Reading an antibody interface with ComFB

A glutamate on a helix of ComFB, a competence protein from Alicyclobacillus, sits where both chains of this antibody Fv can reach it. Around it lie acidic and polar side chains, with a patch of leucines and valine alongside. Every structure and binding effect described here comes from computation, not measurement.

The target sequence is: MPIVNVTEQLATQLLQDSEIYDLLKCKCEQCISDVLAMALNRLPARYVTTDTGRVFVNASYYLHPQLQSDIVTELTRSALQVSSHPHHAQQPKVADTP

The starting binder is: VH: QVQLVQSGAEVKKPGASVKVSCKASGYTNTHYTINWVRQAPGQGLEWMGWIIPLFDYANYAQKVQGRVTMTADTSTSTAYMDLRSLRSDDTAVYYCARVELVSKVNGMHVWGQGTTVTVSS VL: DIVMTQTPLSLSVTPGQPASISCKSSQSFVNSNGIIRLYWYLQKPGQPPQLLIYKLSNRASGVPDRFSGSGSGTDFTLKISRVEAEDVGIYYCMQSLQTSFTFGQGTKVEIK

Predicted starting complex, target first:
């Protein structure tokens, strides 16, 4: 039975679809992953099953303004931090790095 | 509905500084940037930078790096742009513009009325 | 910085006729999420700029459906299907792909 972390799904979608993406100096997969990991480690996980549990969480949890605000805050904080200290920028240049 | 109201026109000498304010009225949230864009007489738009008031974090265009400081006072919903060591080619209309970090409609969709800064000897 | 080049710089159009504005970037808009961060702004005479199109092809609130944006790679286009008197002004494309945002030099649209 597949389980899903709904906080992770929301954070991933918001990072991709919002103006937060534009705050990143580097938009490679590694930097995007660093932002998501950093933000998610500061956010509460919400695990549900892919059927009834997800619908229930959408109805009561996703409509809660504080969780949405917390996700945006932590994504923004993490985007700024990764942009200021990009880890992969210290490596020799390869095809998929800046 | 958010509106941005900027401070009045300024006349300055070369070498002086100018501080332009941009006050938000109406409902606001905490997840936004304030961008500063200037337009010299008869010229196009030039982006100068943005500030995220929530984190007091600013990002500046290279052309003005070192001469500009962008700040914000969240208690008064006011952003400031301080441009130092003014030169005659800093003569322009200075606009502030708001970007919502999370919105279906994004980009700079709310603009102030502009502040004319004239730098002359 | 990415240089954005607009053509034409000036356009005189008979009312009701179509208009097309080209915007070319010095670098390709290669991104990992499929969203092209290209914007169009209109500055009407004596007014601050206003947002027309965000993220390539999405119309801002209140923008008529006669405005459309398209493009890929380095080549982008704003089309006005039927120019009206209220469409007069200077049109700017803008990129936000890099941390330093840049505008095209502008295209002035006038009624003939």
């Amino acid at each position: 039975m597949p389980i899903v972390n709904v906080t992770e799904q929301l954070a991933t979608q918001l990072l991709q679809d919002s103006e937060i993406y534009d705050l990143l100096k580097c938009k490679c997969e590694q930097c995007i992953s660093d932002v998501l990991a950093m933000a998610l480690n500061r956010l509460p996980a919400r695990y549900v099953t892919t059927d009834t549990g997800r619908v229930f969480v959408n109805a009561s949890y996703y409509l809660h303004p504080q969780l949405q605000s917390d996700i945006v805050t932590e994504l923004t904080r993490s985007a700024l931090q990764v942009s200021s200290h990009p880890h992969h920028a210290q490596q020799p240049k390869v095809a998929d790095t800046p | 509905q958010v509106q941005l109201v900027q401070s009045g026109a300024e006349v300055k000498k070369p070498g002086a500084s100018v501080k332009v304010s941009c006050k938000a009225s109406g409902y606001t949230n905490t997840h936004y940037t304030i961008n500063w864009v200037r337009q010299a007489p008869g010229q196009g738009l030039e982006w100068m930078g943005w500030i995220i008031p929530l984190f007091d974090y600013a990002n500046y265009a290279q052309k003005v790096q070192g001469r500009v400081t962008m700040t914000a006072d969240t208690s008064t919903s006011t952003a400031y742009m301080d441009l130092r060591s003014l030169r005659s080619d800093d003569t322009a209309v200075y606009y502030c513009a708001r970007v919502e970090l999370v919105s279906k409609v994004n980009g700079m969709h709310v603009w102030g009325q502009g502040t004319t800064v004239t730098v002359s000897s | 910085d990415i240089v954005m080049t607009q053509t034409p710089l000036s356009l005189s159009v008979t009312p009701g006729q179509p208009a097309s504005i080209s915007c070319k970037s010095s670098q390709s808009f290669v991104n990992s999420n499929g969203i092209i961060r290209l914007y169009w702004y209109l500055q009407k005479p004596g007014q601050p700029p206003q947002l027309l199109i965000y993220k390539l092809s999405n119309r801002a609130s209140g923008v008529p459906d006669r405005f459309s944006g398209s493009g890929s790679g380095t080549d982008f286009t704003l089309k006005i299907s039927r120019v009206e008197a209220e469409d007069v002004g200077i049109y700017y494309c803008m990129q936000s792909l890099q941390t330093s945002f840049t505008f095209g030099q502008g295209t002035k649209v006038e009624i003939k």

Binder residues carry HC for the heavy chain or LC for the light chain, and unprefixed residues belong to the target. Numbering runs sequentially along each chain, without an antibody scheme. Each mutant is compared with the parent sequence, meaning the best design up to that point.

LC S96T is likely an improvement. This CDR-L3 position hydrogen bonds to D22 with either side chain, and HC H31 now also bonds to the backbone of S69. Threonine keeps the hydroxyl and adds a methyl group, which may hold it more steadily against the carboxylate. The change joins the parent sequence.

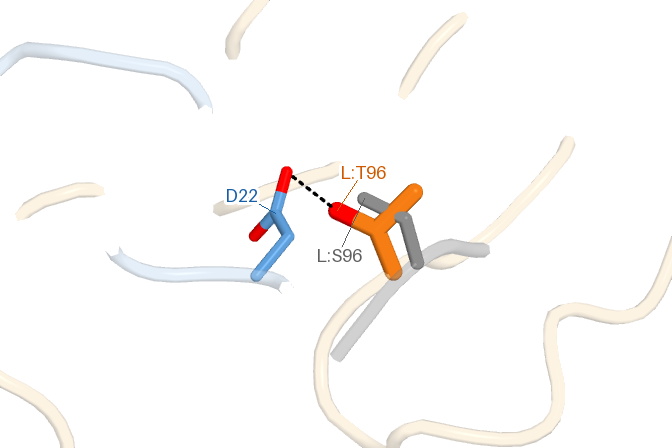
LC S96T beside D22, with the old side chain gray, the new one orange and the target blue. Each close-up shows one of several predicted models, with close polar atoms joined by dashes; only those that persist from model to model count as bonds in the text.

Where HC H31R and HC L101H are made, predicted affinity falls sharply. In CDR-H1, arginine bonds to S69 but gives up the hydrogen bond to T73. In CDR-H3, histidine reaches I20 and T76, while the packing and main-chain hydrogen bond with E19 disappear. A polar ring may unseat that loop, though either change could be responsible. Neither is kept.

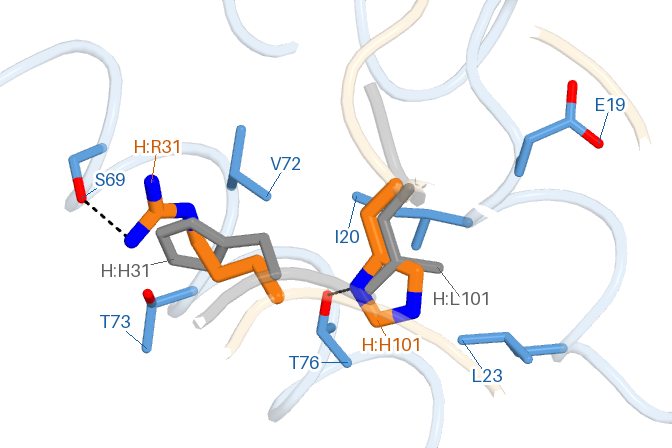
HC H31R and HC L101H among target residues E19, I20, S69, V72, T73 and T76.

For LC R37L, the computed call is far worse. This CDR-L1 arginine forms a salt bridge with D22 and hydrogen bonds to the backbone of Q16 and S18. Leucine can only rest against Y21 and K27. The loss probably reflects how well a positive, hydrogen-donating group suits this acidic stretch, and arginine stays.

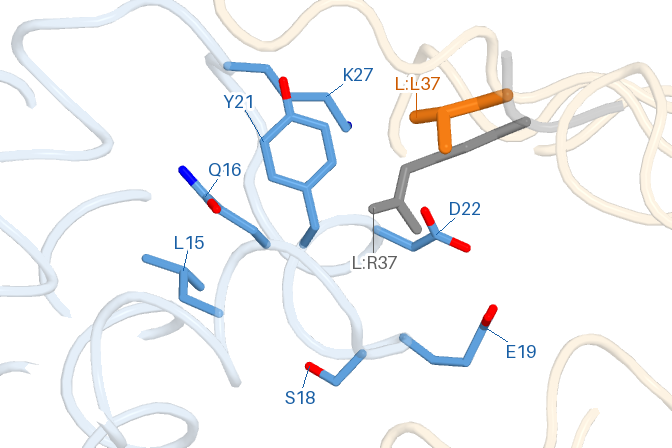
LC R37L with target residues Q16, S18, Y21, D22 and K27.

The predicted outcome of HC N106S with LC T99N is better engagement of the target. In CDR-H3, serine stays against E19 and adds a hydrogen bond to it. In CDR-L3, asparagine touches L23 as well as K25. A short hydroxyl is a plausible partner for glutamate, but the credit cannot be divided. Both changes enter the parent sequence.

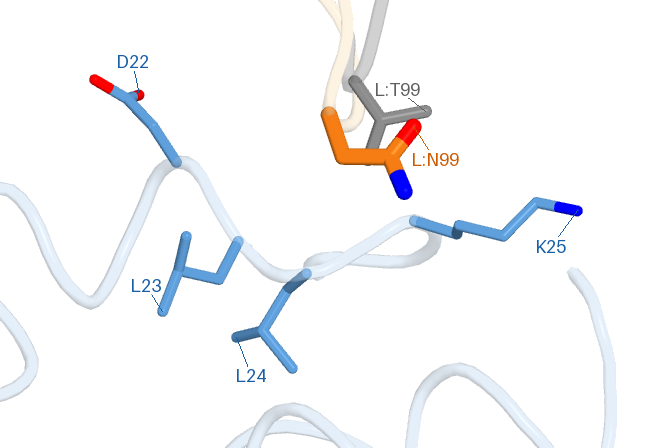
LC T99N beside target residues D22, L23, L24 and K25.

HC F55D with LC N31F is likely a setback. The CDR-H2 phenylalanine lies across T73, T76, R77 and L80, whereas aspartate reaches only L80. The new CDR-L1 ring keeps Y21 and adds K27. Replacing a broad nonpolar cover with a small charge seems the likelier cause, and the pair is dropped.

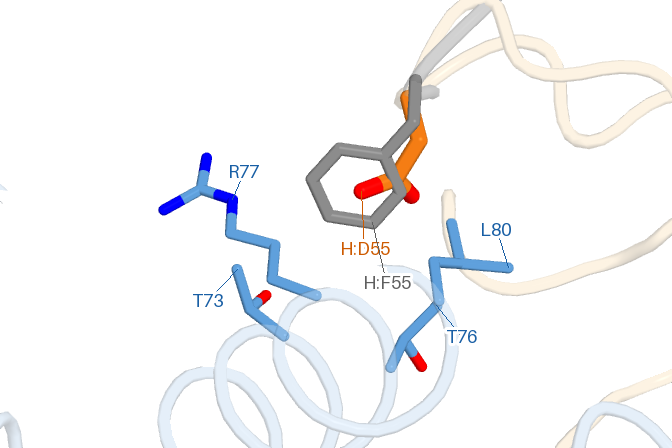
HC F55D with target residues T73, T76, R77 and L80.

Where LC F29Q and LC V30F are made, modelled affinity is preserved. Neither CDR-L1 position holds a lasting contact with the target, before or after, beyond the valine's brush with A95. That probably explains why such large chemical changes matter so little. The parent sequence stands.

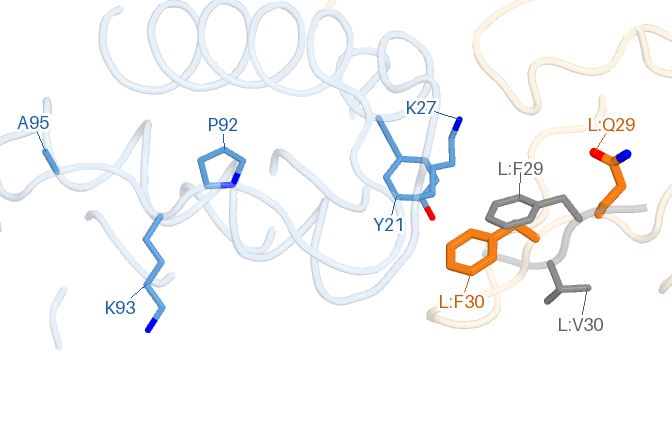
LC F29Q and LC V30F with target residues Y21, K27 and A95.

For HC Y57W with LC T96D, the predicted call is worse. In CDR-H2, tryptophan still lies against L80 but trades a hydrogen bond to S84 for simple contact. The aspartate replaces a hydrogen bond to D22 with a nearby negative charge. Repulsion plausibly outweighs its new salt bridge with K27, although the tryptophan may contribute. Both are discarded.

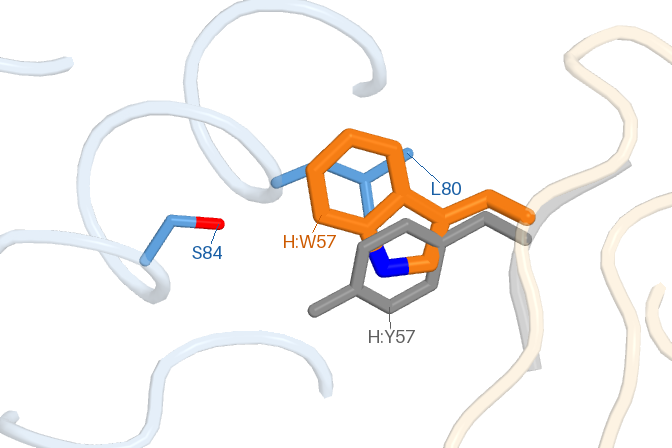
HC Y57W beside target residues L80 and S84.

The expected outcome of LC F101W for target engagement is no change. Either ring only grazes D22 from CDR-L3, so the extra bulk appears to find nothing useful. A salt bridge between LC R37 and E19 disappears without evident cost. Phenylalanine remains.

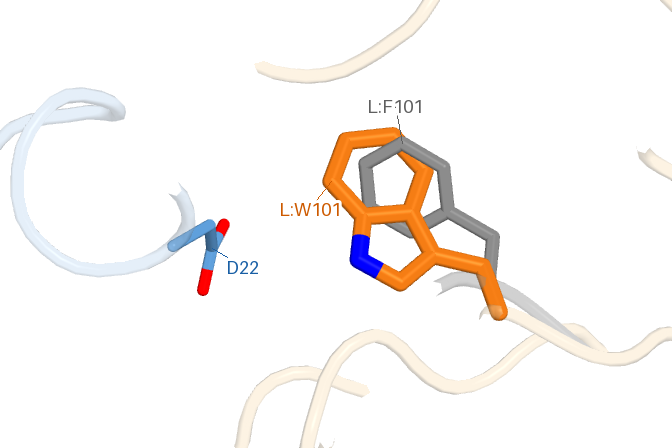
LC F101W beside target residue D22.

LC R37Y with LC N99Q is likely a setback. Tyrosine, like leucine earlier, lies against Y21 and K27 and replaces none of arginine's salt bridges or bonds to the target backbone. Glutamine only skims L23 and K25, where asparagine sits closely. The earlier single change points to arginine's removal as the probable cause. Neither is adopted.

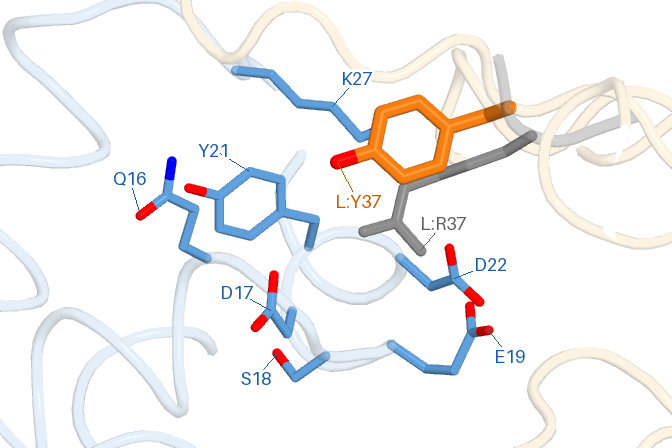
LC R37Y with target residues Q16, S18, E19, Y21, D22 and K27.

Where LC N33T is made, computed affinity holds about steady. Threonine still touches Q16 from CDR-L1 but loses asparagine's hydrogen bond to its backbone, which suggests that this bond contributes little. The parent sequence keeps asparagine.

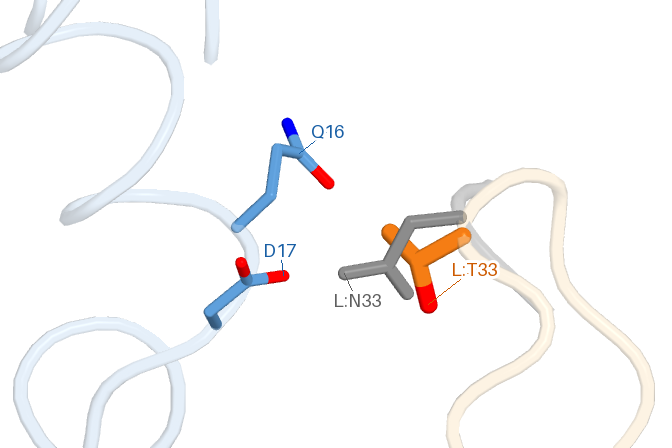
LC N33T beside target residues Q16 and D17.

For HC I52V, the modelled call is better. Both side chains nestle against L23 and L80 from CDR-H2, so the direct contacts do not explain the gain. Elsewhere, HC L101 picks up I20, LC N99 bonds to the L23 backbone and LC F101 meets D22, while some other light-chain contacts lapse. The smaller residue may let the interface settle differently. Valine is carried forward.

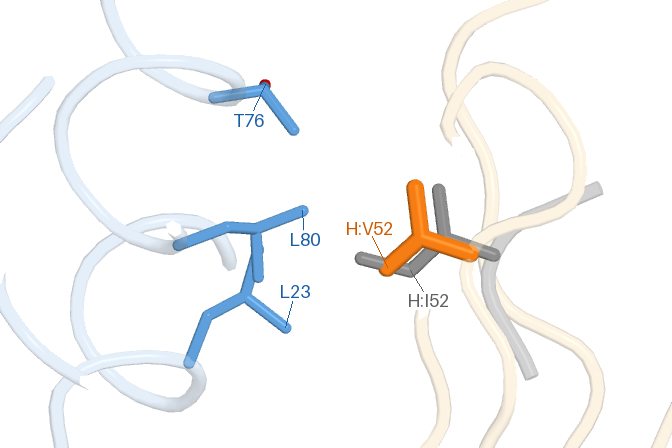
HC I52V with target residues L23, T76 and L80.

The predicted outcome of HC V102I is a loss of engagement. Valine in CDR-H3 fits against L14 and V72, while isoleucine keeps V72 but exchanges L14 for Q68. Its neighbor HC L101 also loses the main-chain bond to E19. One extra carbon seems enough to displace the loop, and valine stays.

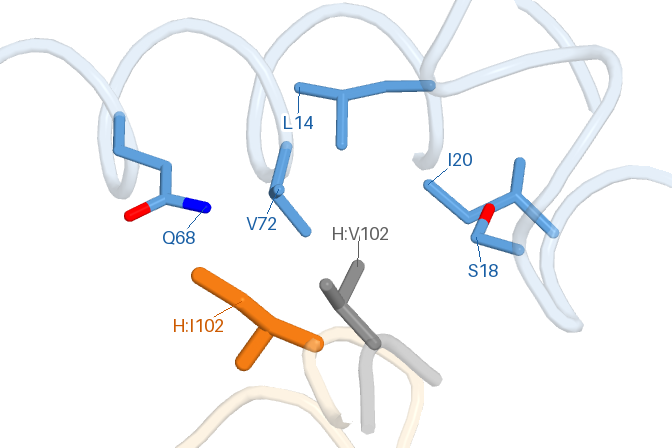
HC V102I among target residues L14, I20, Q68 and V72.

LC L97I with LC N99F is likely a wash. LC position 97 bonds to K27 through its own backbone, which isoleucine supplies equally well. Phenylalanine keeps K25 but loses L24 and the bond to the L23 backbone, perhaps offset by a new bond from HC N59 to K25. The parent sequence is unchanged.

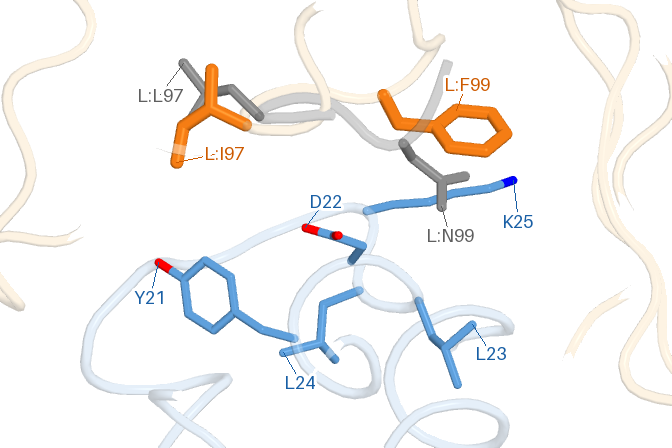
LC L97I and LC N99F beside target residues Y21 through K25.

Where HC V102L and LC S32G are made, expected affinity slips. Leucine repeats isoleucine's pattern, meeting Q68 in place of L14 as the main-chain bond between HC L101 and E19 breaks. Glycine removes only a glancing CDR-L1 contact with Y21. The repetition suggests crowding in CDR-H3, though added flexibility from glycine could also matter. Neither is retained.

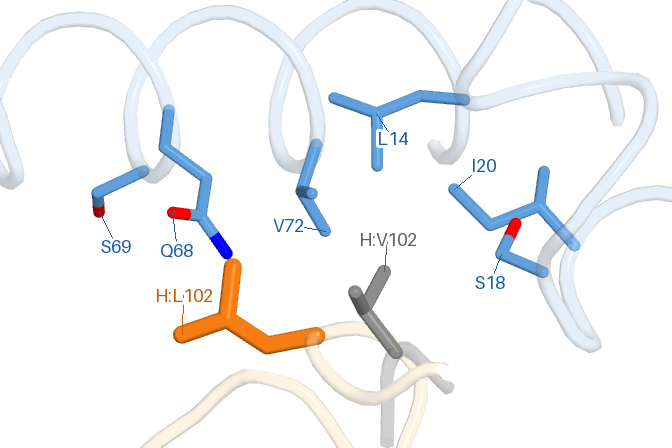
HC V102L among target residues L14, I20, Q68 and V72.

For HC Y57A with LC I35P, the computed call is no difference. Alanine still reaches L80, and proline in CDR-L1 still meets D17, although LC N33 loses its hydrogen bonds to Q16. The tyrosine ring appears dispensable, at least in this pairing. The parent sequence stays as it is.

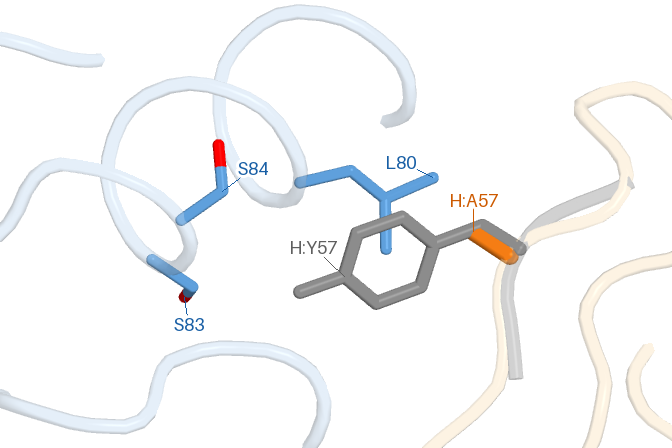
HC Y57A with target residues L80, S83 and S84.

The modelled outcome of HC S106R for target engagement is no change. Arginine replaces serine's hydrogen bond to E19 with salt bridges to D17 and E19, plus a bond to the D17 backbone. The cost of stripping water from these charges and ordering a long side chain may cancel the benefit. Serine is kept.

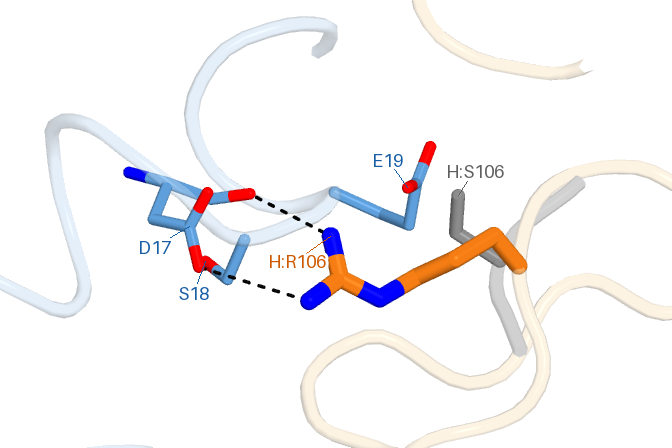
HC S106R beside target residues D17, S18 and E19.

The best design of the series carries HC I52V, HC N106S, LC S96T and LC T99N. It is predicted to bind far better than the start, and its interface is modelled with confidence.

Its sequence is: VH: QVQLVQSGAEVKKPGASVKVSCKASGYTNTHYTINWVRQAPGQGLEWMGWIVPLFDYANYAQKVQGRVTMTADTSTSTAYMDLRSLRSDDTAVYYCARVELVSKVSGMHVWGQGTTVTVSS VL: DIVMTQTPLSLSVTPGQPASISCKSSQSFVNSNGIIRLYWYLQKPGQPPQLLIYKLSNRASGVPDRFSGSGSGTDFTLKISRVEAEDVGIYYCMQTLQNSFTFGQGTKVEIK

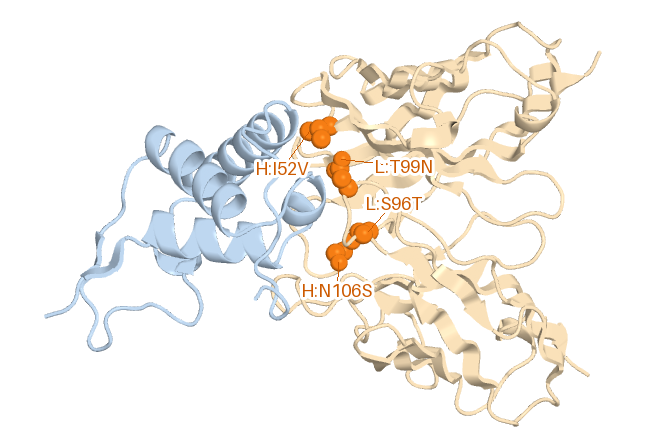
The whole final complex, with the target pale blue, the binder pale orange and side chains that differ from the start as orange spheres.

The predictions favor a binder that offers hydrogen-bond donors and a well-placed positive charge to the acidic stretch from Q16 to D22. The clearest requirement is arginine at LC 37, pairing with D22 and the nearby backbone. Threonine suits LC 96, also facing D22, while either serine or arginine at HC 106 serves E19. The nonpolar patch favors a close fit, with valine at HC 52 against L23 and L80 and valine at HC 102 against L14 and V72. On the weaker evidence of paired changes, it also favors phenylalanine at HC 55 and leucine at HC 101.

The same predictions argue against a leucine or aromatic ring at LC 37, extra bulk at HC 102 and, probably, aspartate facing D22 or L80. Peripheral positions such as LC 29 and LC 30 leave room for variation. The main-chain bond between HC L101 and E19 looks worth protecting, since every mutant that loses it is predicted to bind less well.